# A minibinder against the Trp-lined edge of a β-sheet

A tryptophan sits beside an exposed β-strand in this target, a dinitrogenase iron-molybdenum cofactor biosynthesis domain-containing protein from Desulfovibrio vulgaris. The starting design, a 94-residue minibinder, laid a short strand along that edge and set a helix on either side. All structures and outcomes here were computed, and real binding may differ.

Target sequence: MLFAVAAQGPMPDCLVEPVFGRADWFILVAEDGHISGAFRNPHRDDREAAGQRLVALLAAHGVTHVLCGECGSKARIVLADAGMTLAVGVGGTVRDAMLRQGVVVAGGQVGAFSG

Starting binder: PLHIPILWPGPGVSEEELRRYQRYFLRNMAGFSEEEAEKIIDKGEELAKNPSSLLEIALEAIRNEDRRALAAAIGAISRDPENEDIMLEVLRAQ

Backbone model:
Amino acid sequence: MLFAVAAQGPMPDCLVEPVFGRADWFILVAEDGHISGAFRNPHRDDREAAGQRLVALLAAHGVTHVLCGECGSKARIVLADAGMTLAVGVGGTVRDAMLRQGVVVAGGQVGAFSG
Amino acid sequence: PLHIPILWPGPGVSEEELRRYQRYFLRNMAGFSEEEAEKIIDKGEELAKNPSSLLEIALEAIRNEDRRALAAAIGAISRDPENEDIMLEVLRAQ
């Protein structure tokens, strides 16, 4: 299983994004808590077919489960057609969201500022 | 297991932002020291100068279980948005 969490940034202590199709980032978390990656949503501002392209991209990464705050009805259909499980009403940090799924995210805390 | 996360920042990220994200991931998700992370990022910048070899370098790093070499190759691959197919292939191989 591979979870994709809609996120406001690439780190696990970033907040979950409220709306699936407009999320800035997706963080990919394996069921053992390892982060396999993070990618910026290239379709965030697409006017047409944004949900289809985003779901296709998630599928290409091997995503099976999606977590976000909310998801529009068209995007829900596309996710279901791709065989992905969707959990909505998710808030807090990505780490918080994954813990509610029974997954402890591996890795350190966000406090490492580098600028 | 290599546990090198794929970081795909998309177009428009500044060099400063990219380095900050890479440092965070290498230190906190891949378990490298700060000194190791800086060297890996520098190597990735050098590797990016020869984009046609990046996939082969990454796959060889996977075969050799060479975490540092793989991390540098991933960093190099992530620098060009046109490398999406290469990155997905690396993800599948890992």

Every mutation was in the binder, and each variant was built on and compared with the best design so far, the template.

## The paired strand and the first helix

The first variant combined Ile6 to Gln with Tyr21 to Val. Ile6 made backbone hydrogen bonds with the target's Ser36 and Ala38, while Tyr21, on the first helix, lay against target Pro10, Met11 and Trp25. The predicted hold on the target was looser. Gln6 kept the strand pairing, but Val21 reached only Pro10. Losing the ring's broad surface was a plausible cause, though the glutamine may have contributed.

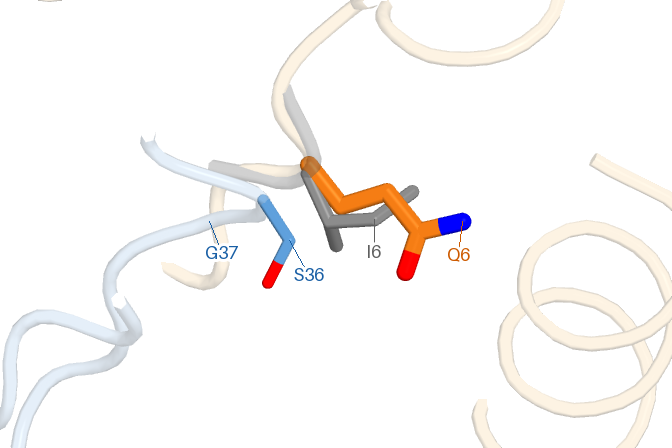
Ile6 to Gln beside target Ser36 and Gly37, with the old side chain gray, the new one orange and the target's residues blue. In every panel, a dashed line is a polar contact in that particular model; the text counts only contacts that most of the models share.

Next came Pro1 to Gln with Trp8 to Phe. Pro1 had no lasting contact, whereas Trp8 paired its backbone with target Ala38 and Arg40 and leaned on Phe39. The predicted affinity came out ahead, and this variant became the template. Phe8 kept those contacts and Gln1 stayed free. Binder Pro9 settled against target Trp25 and Glu17 formed a salt bridge with target Arg40, although Asn28 lost its backbone bond to target Gly108. The smaller ring may have seated the strand better, but neither mutation was tested alone.

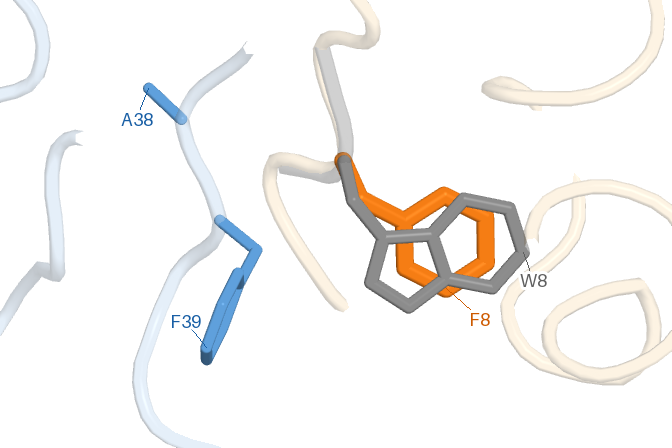
Trp8 to Phe next to target Ala38 and Phe39.

Phe8 to Gln was then paired with Tyr21 to Lys, replacing the rings that met target Phe39 on one side and Pro10, Met11 and Trp25 on the other. In the model, this left the binder far worse at binding. No reliable placement emerged, so there were no new contacts to read. Putting polar side chains at both hydrophobic patches probably removed too much of the interface.

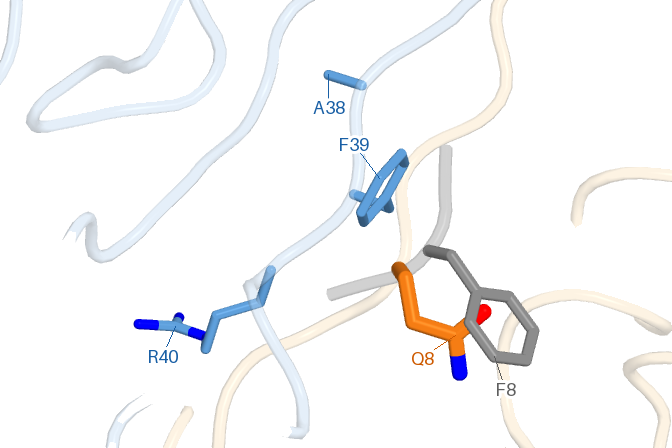
Phe8 to Gln near target Ala38, Phe39 and Arg40, with the variant laid onto the earlier design's pose.

## The flanking helices

Arg92 to Phe altered a residue on the last helix that had no persistent contact with the target. The computed hold was neither tighter nor looser, and the template stood. The ring did reach target Ala60, His61 and Gly62, but perhaps buried too little at this rim to matter.

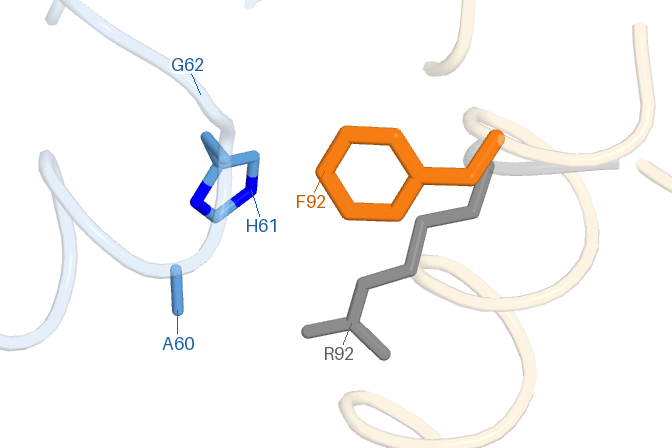
Arg92 to Phe by target Ala60, His61 and Gly62.

Met29 to Val came together with Leu91 to Ile. Met29 spanned target Pro12, Ile35 and Gly107, and Leu91 only grazed target Ser36 and His61. Against the template, the predicted affinity came out ahead, and both mutations were carried forward. Val29 retained just Ile35, Ile91 rested on His61, and the Glu17 salt bridge disappeared. Firmer contact with His61 may have helped, but the contacts did not clearly explain the gain or say which mutation supplied it.

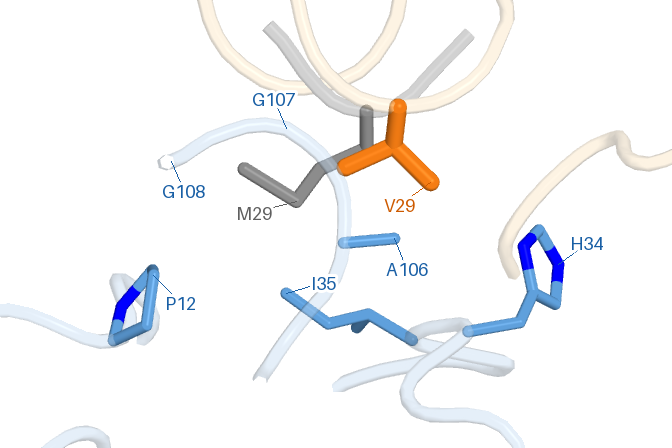
Met29 to Val among target Pro12, His34, Ile35 and residues Ala106 to Gly108.

## The loops at either end of the strand

The next variant carried Pro11 to Trp and Phe25 to Ile. Binder Pro11 brushed target Arg40, and binder Phe25 sat against target Pro10 and Ala38. The pair appeared to make the modelled binder much worse at binding, and its position on the target became uncertain. A bulky residue could have disturbed the loop, or isoleucine could have failed to fill the ring's space.

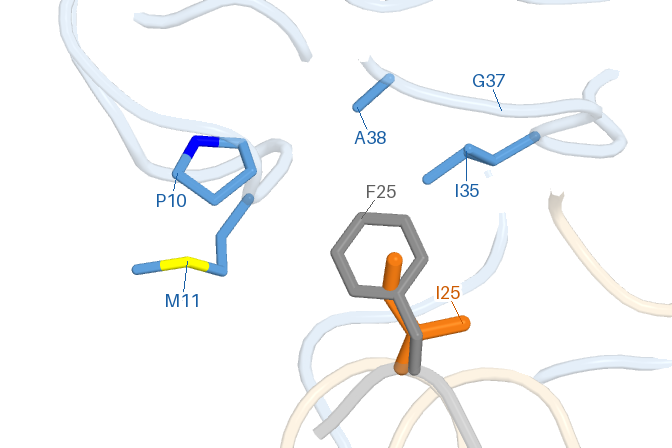
Phe25 to Ile amid target Pro10, Met11, Ile35, Gly37 and Ala38.

Pro5 to Thr and Gly10 to Tyr bracketed the strand. Pro5 had skimmed target Ile35, Ser36 and Gly37, and Gly10 had skimmed target Arg40. The predicted grip was far looser. Thr5 met Gly37, but Tyr10 found no steady partner. The hydrogen bond from the backbone of binder Pro9 to Arg40 was lost, and Phe25 shifted from target Ala38 to Ile35. Proline and glycine have unusual backbone preferences, so either replacement could have changed how the strand lay.

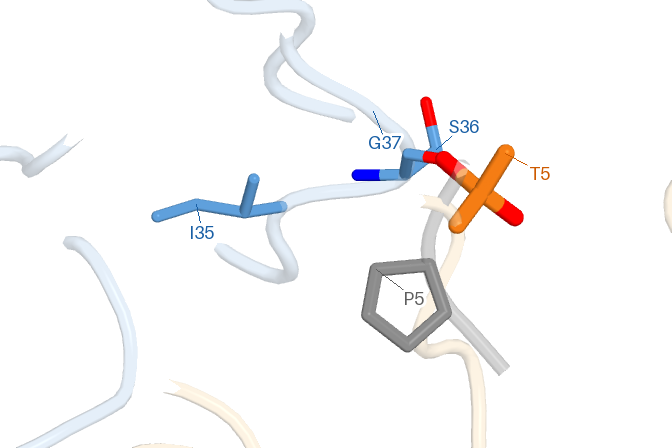
Pro5 to Thr alongside target Ile35, Ser36 and Gly37.

Pro9 to Val was made alone, at the residue that touched target Trp25 and hydrogen-bonded through its backbone to target Arg40. Its computed affinity fell well behind the template's. Val9 still touched Trp25, but the bond to Arg40 passed to binder Pro11, and Val13 moved against that arginine. This suggested that the proline ring had fixed a favorable loop shape, which a hydrophobic side chain alone could not maintain.

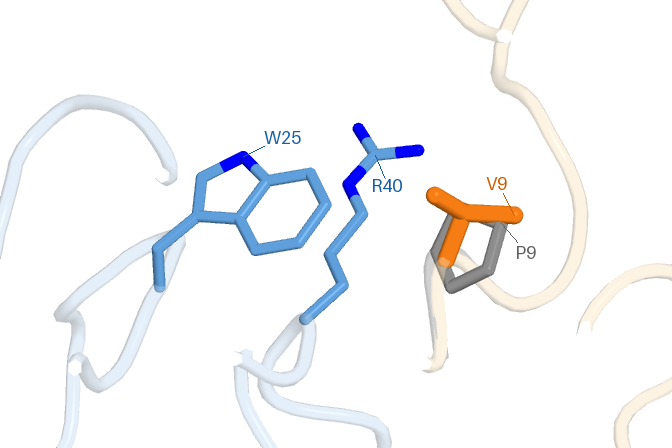
Pro9 to Val with target Trp25 and Arg40.

## Side chains around the target's Phe39

Glu84 to Phe and Leu88 to Phe put rings on the last helix, where Glu84 had touched target Leu57 and Leu88 had touched target Ala60 and His61. The model had this binder binding far less well. Phe84 reached target Phe39, Leu57 and His61, and Phe88 met target Leu28 and His61, but binder Ile91 lost its contact with His61. Together the rings may have propped the helix away from its earlier seat.

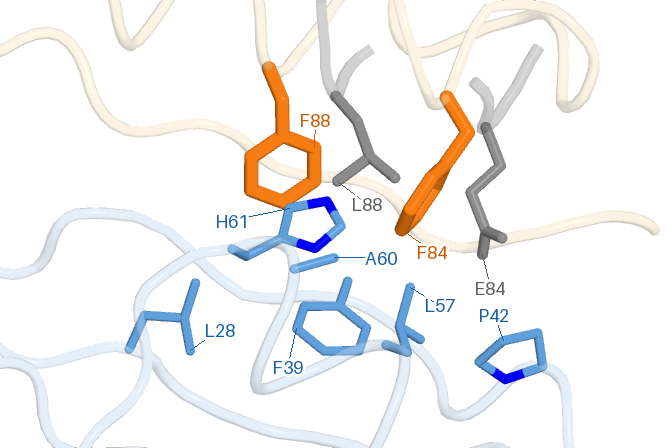
Leu88 to Phe and Glu84 to Phe facing target Leu28, Phe39, Pro42, Leu57, Ala60 and His61.

Phe8 to Val with Tyr24 to Val trimmed the side chains lying on target Phe39 and on target Met11 and Pro12, respectively. The expected hold was much looser. Val8 preserved the strand pairing and touched Phe39, while Val24 kept only Met11. Binder Pro9 left target Trp25 and Arg40, and Tyr21 left Met11. The shorter side chains seemed to loosen their neighbors too, though their shares could not be separated.

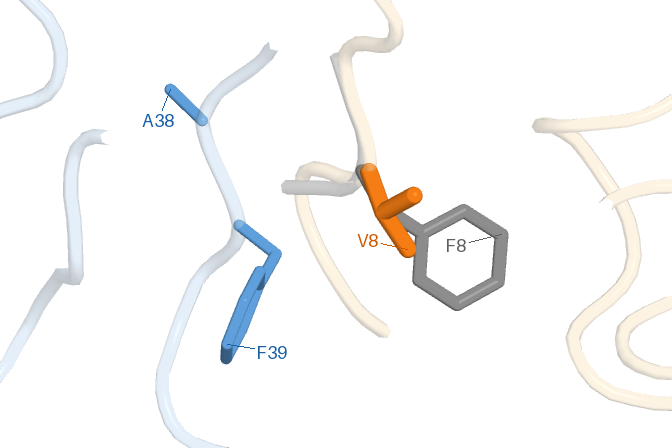
Phe8 to Val next to target Ala38 and Phe39.

## Around the target's Trp25 and Arg40

Pro9 to Trp was combined with Val13 to Trp. Pro9 engaged target Trp25 and Arg40, and Val13 had only a glancing contact with Arg40. The predicted affinity came out far behind. Trp9 stayed on Trp25 without the backbone bond to Arg40, Trp13 made no lasting contact, and binder Ile91 slipped off target His61. As with valine at position 9, losing the proline's constraint was a likely factor.

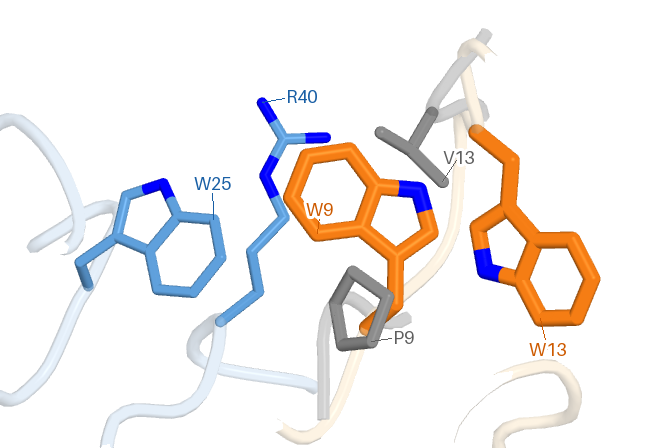
Pro9 to Trp and Val13 to Trp near target Trp25 and Arg40.

Pro11 to Gly and Val13 to Leu changed loop residues that both lay at the fringe of target Arg40. In the model, the binder appeared far worse at binding. The new residues remained just as marginal, yet Pro9 lost its hydrogen bond to Arg40. Glycine may have made the loop too flexible, though the leucine could also have moved it.

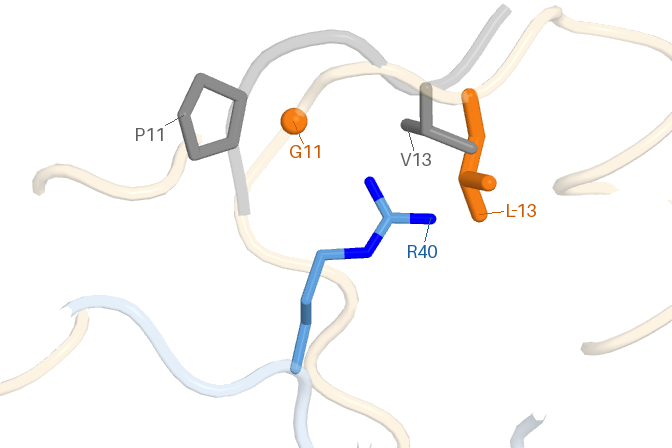
Val13 to Leu and Pro11 to Gly near target Arg40.

Tyr21 to Gln and Val29 to Gln replaced the first helix's contacts with target Pro10, Met11 and Trp25 and with target Ile35. The computed hold loosened greatly. Gln29 stayed against Ile35 and hydrogen-bonded to the backbone of target Ile35 and Ala106. Gln21, however, missed Trp25, and binder Pro9 again lost its bond to Arg40. The new hydrogen bonds probably could not repay both the lost aromatic contact and the cost of stripping water from polar groups.

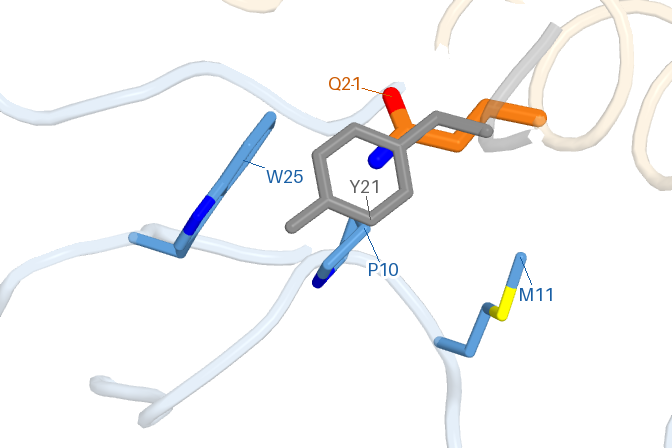
Tyr21 to Gln by target Pro10, Met11 and Trp25.

Pro9 to Ile, on its own, offered another side chain at the position touching target Trp25 and Arg40. Its predicted affinity trailed the template's by a wide margin. The contacts repeated those seen with valine: Trp25 was retained, while binder Pro11 and Val13 took over at Arg40. That repetition strengthened the inference that the proline mattered for backbone geometry.

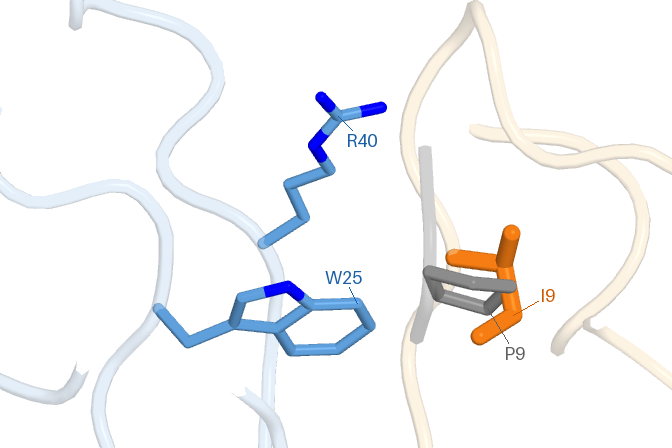
Pro9 to Ile with target Trp25 and Arg40.

## The strand and the face around His61

Phe8 to Leu removed the ring from the strand residue that paired with target Ala38 and Arg40 and lay on Phe39. The modelled binder was no better or worse at binding, so Phe8 stayed. Leu8 kept all these contacts. Binder Ile6 gained target Gly37, while Glu84 and Ile91 lost target Leu57 and His61. A sizeable hydrophobic side chain seemed to suffice here, aromatic or not.

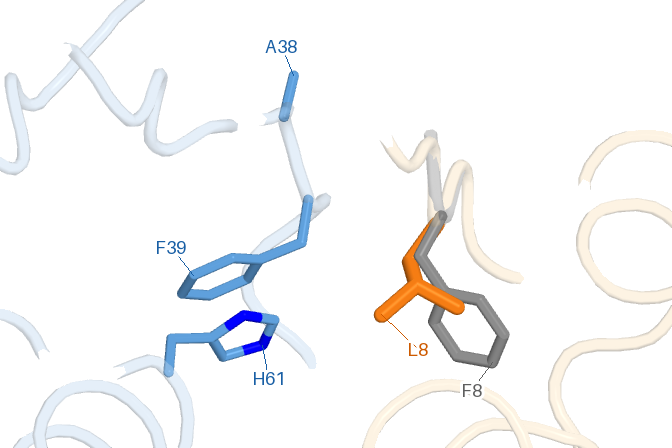
Phe8 to Leu near target Ala38, Phe39 and His61.

Ile6 to Met changed only the residue whose backbone paired with target Ser36 and Ala38. The predicted hold was looser. The pairing survived and binder Phe8 gained target His61, but Pro9 came off target Trp25 and Glu84 off target Leu57. Isoleucine's β-branching favors strands and may have steadied this one, although the local contacts offered no explanation.

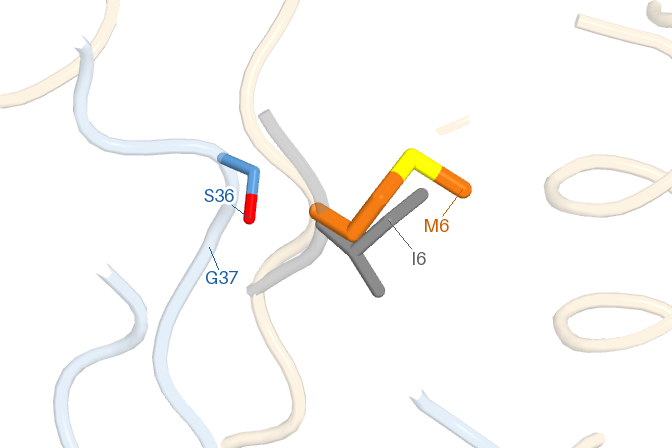
Ile6 to Met beside target Ser36 and Gly37.

Ile91 to Phe enlarged a residue that touched only target His61. The computed affinity came out ahead, making this the new template. Phe91 extended across target Leu2, Leu28, Ser36 and His61. Binder Arg92 gained a hydrogen bond to the backbone of target Ala60 and Phe25 met target Gly37, while Glu84 drifted from target Leu57. The ring probably filled a largely hydrophobic hollow that leucine and isoleucine had only approached.

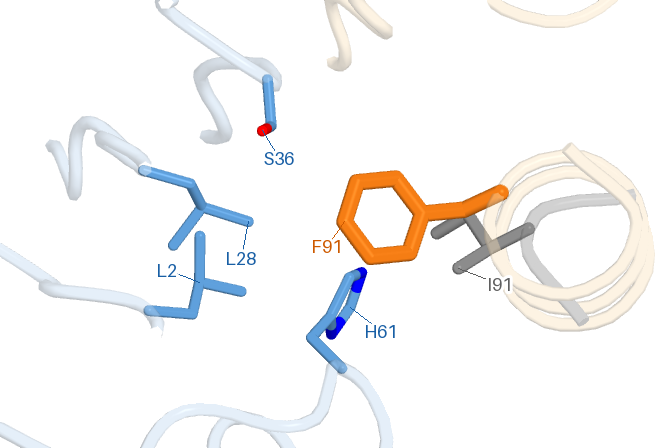
Ile91 to Phe among target Leu2, Leu28, Ser36 and His61.

Ile6 to Glu was paired with Glu84 to Met. Ile6 still paired with target Ser36 and Ala38, and Glu84 now only brushed target Pro42 and Leu57. Predicted binding was about as good as before, and the template was kept. Glu6 preserved the pairing and hydrogen-bonded to target His61, Met84 lay against target Phe39 and Leu57, and binder Phe25 lost target Gly37. The new contacts may have offset a cost of losing isoleucine.

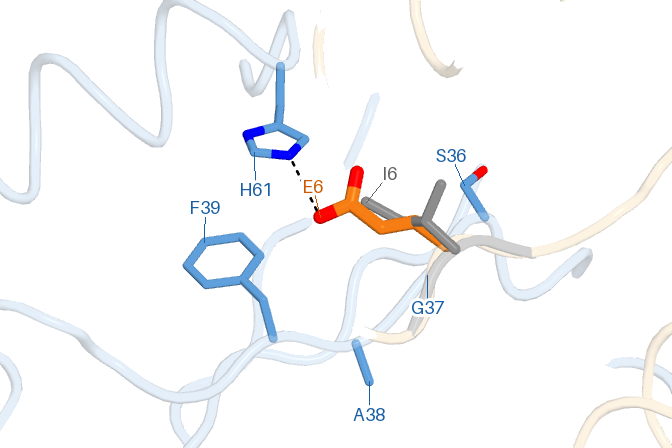
Ile6 to Glu near target Ser36, Gly37, Ala38, Phe39 and His61.

## What the target wants from a binder

The best design was the Ile91 to Phe variant, which differed from the start by Pro1 to Gln, Trp8 to Phe, Met29 to Val and Leu91 to Phe. It was predicted to bind far better than the starting design, with a confidently modelled interface.

Final binder: QLHIPILFPGPGVSEEELRRYQRYFLRNVAGFSEEEAEKIIDKGEELAKNPSSLLEIALEAIRNEDRRALAAAIGAISRDPENEDIMLEVFRAQ

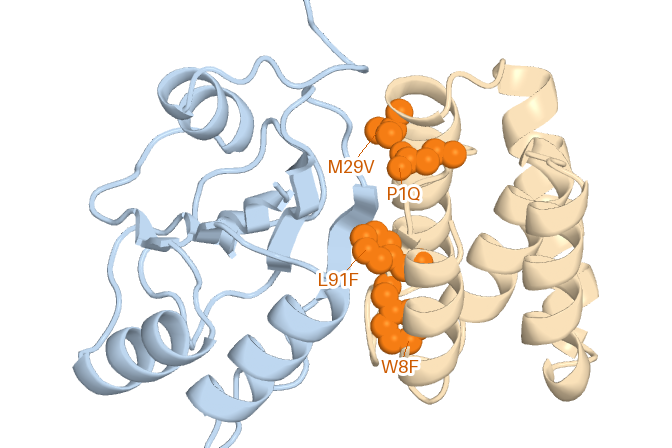
The whole final complex, with the target pale blue, the binder pale orange and the side chains that differ from the start as orange spheres.

The predictions favored a binder strand paired through positions 6 and 8 with the target's Ser36, Ala38 and Arg40. Isoleucine suited position 6, and phenylalanine or leucine suited position 8, against target Phe39. Pro9 was the clearest requirement, lying on target Trp25 while its backbone bonded to Arg40.

On the first helix, the predictions favored keeping aromatic Tyr21, Tyr24 and Phe25 over the target's Pro10 to Pro12 loop and neighboring sheet, with Val29 on target Ile35, though this evidence came from paired mutations. On the last helix, they favored Leu88 against target Ala60 and His61, and a phenylalanine at 91 reaching target Leu2 and Leu28.

They disfavored replacing the prolines and glycine around the strand, swapping the first helix's rings for small or polar side chains, and placing rings at both 84 and 88. Added contacts often brought no predicted gain, particularly when the binder's Pro9 lost its bond to the target's Arg40.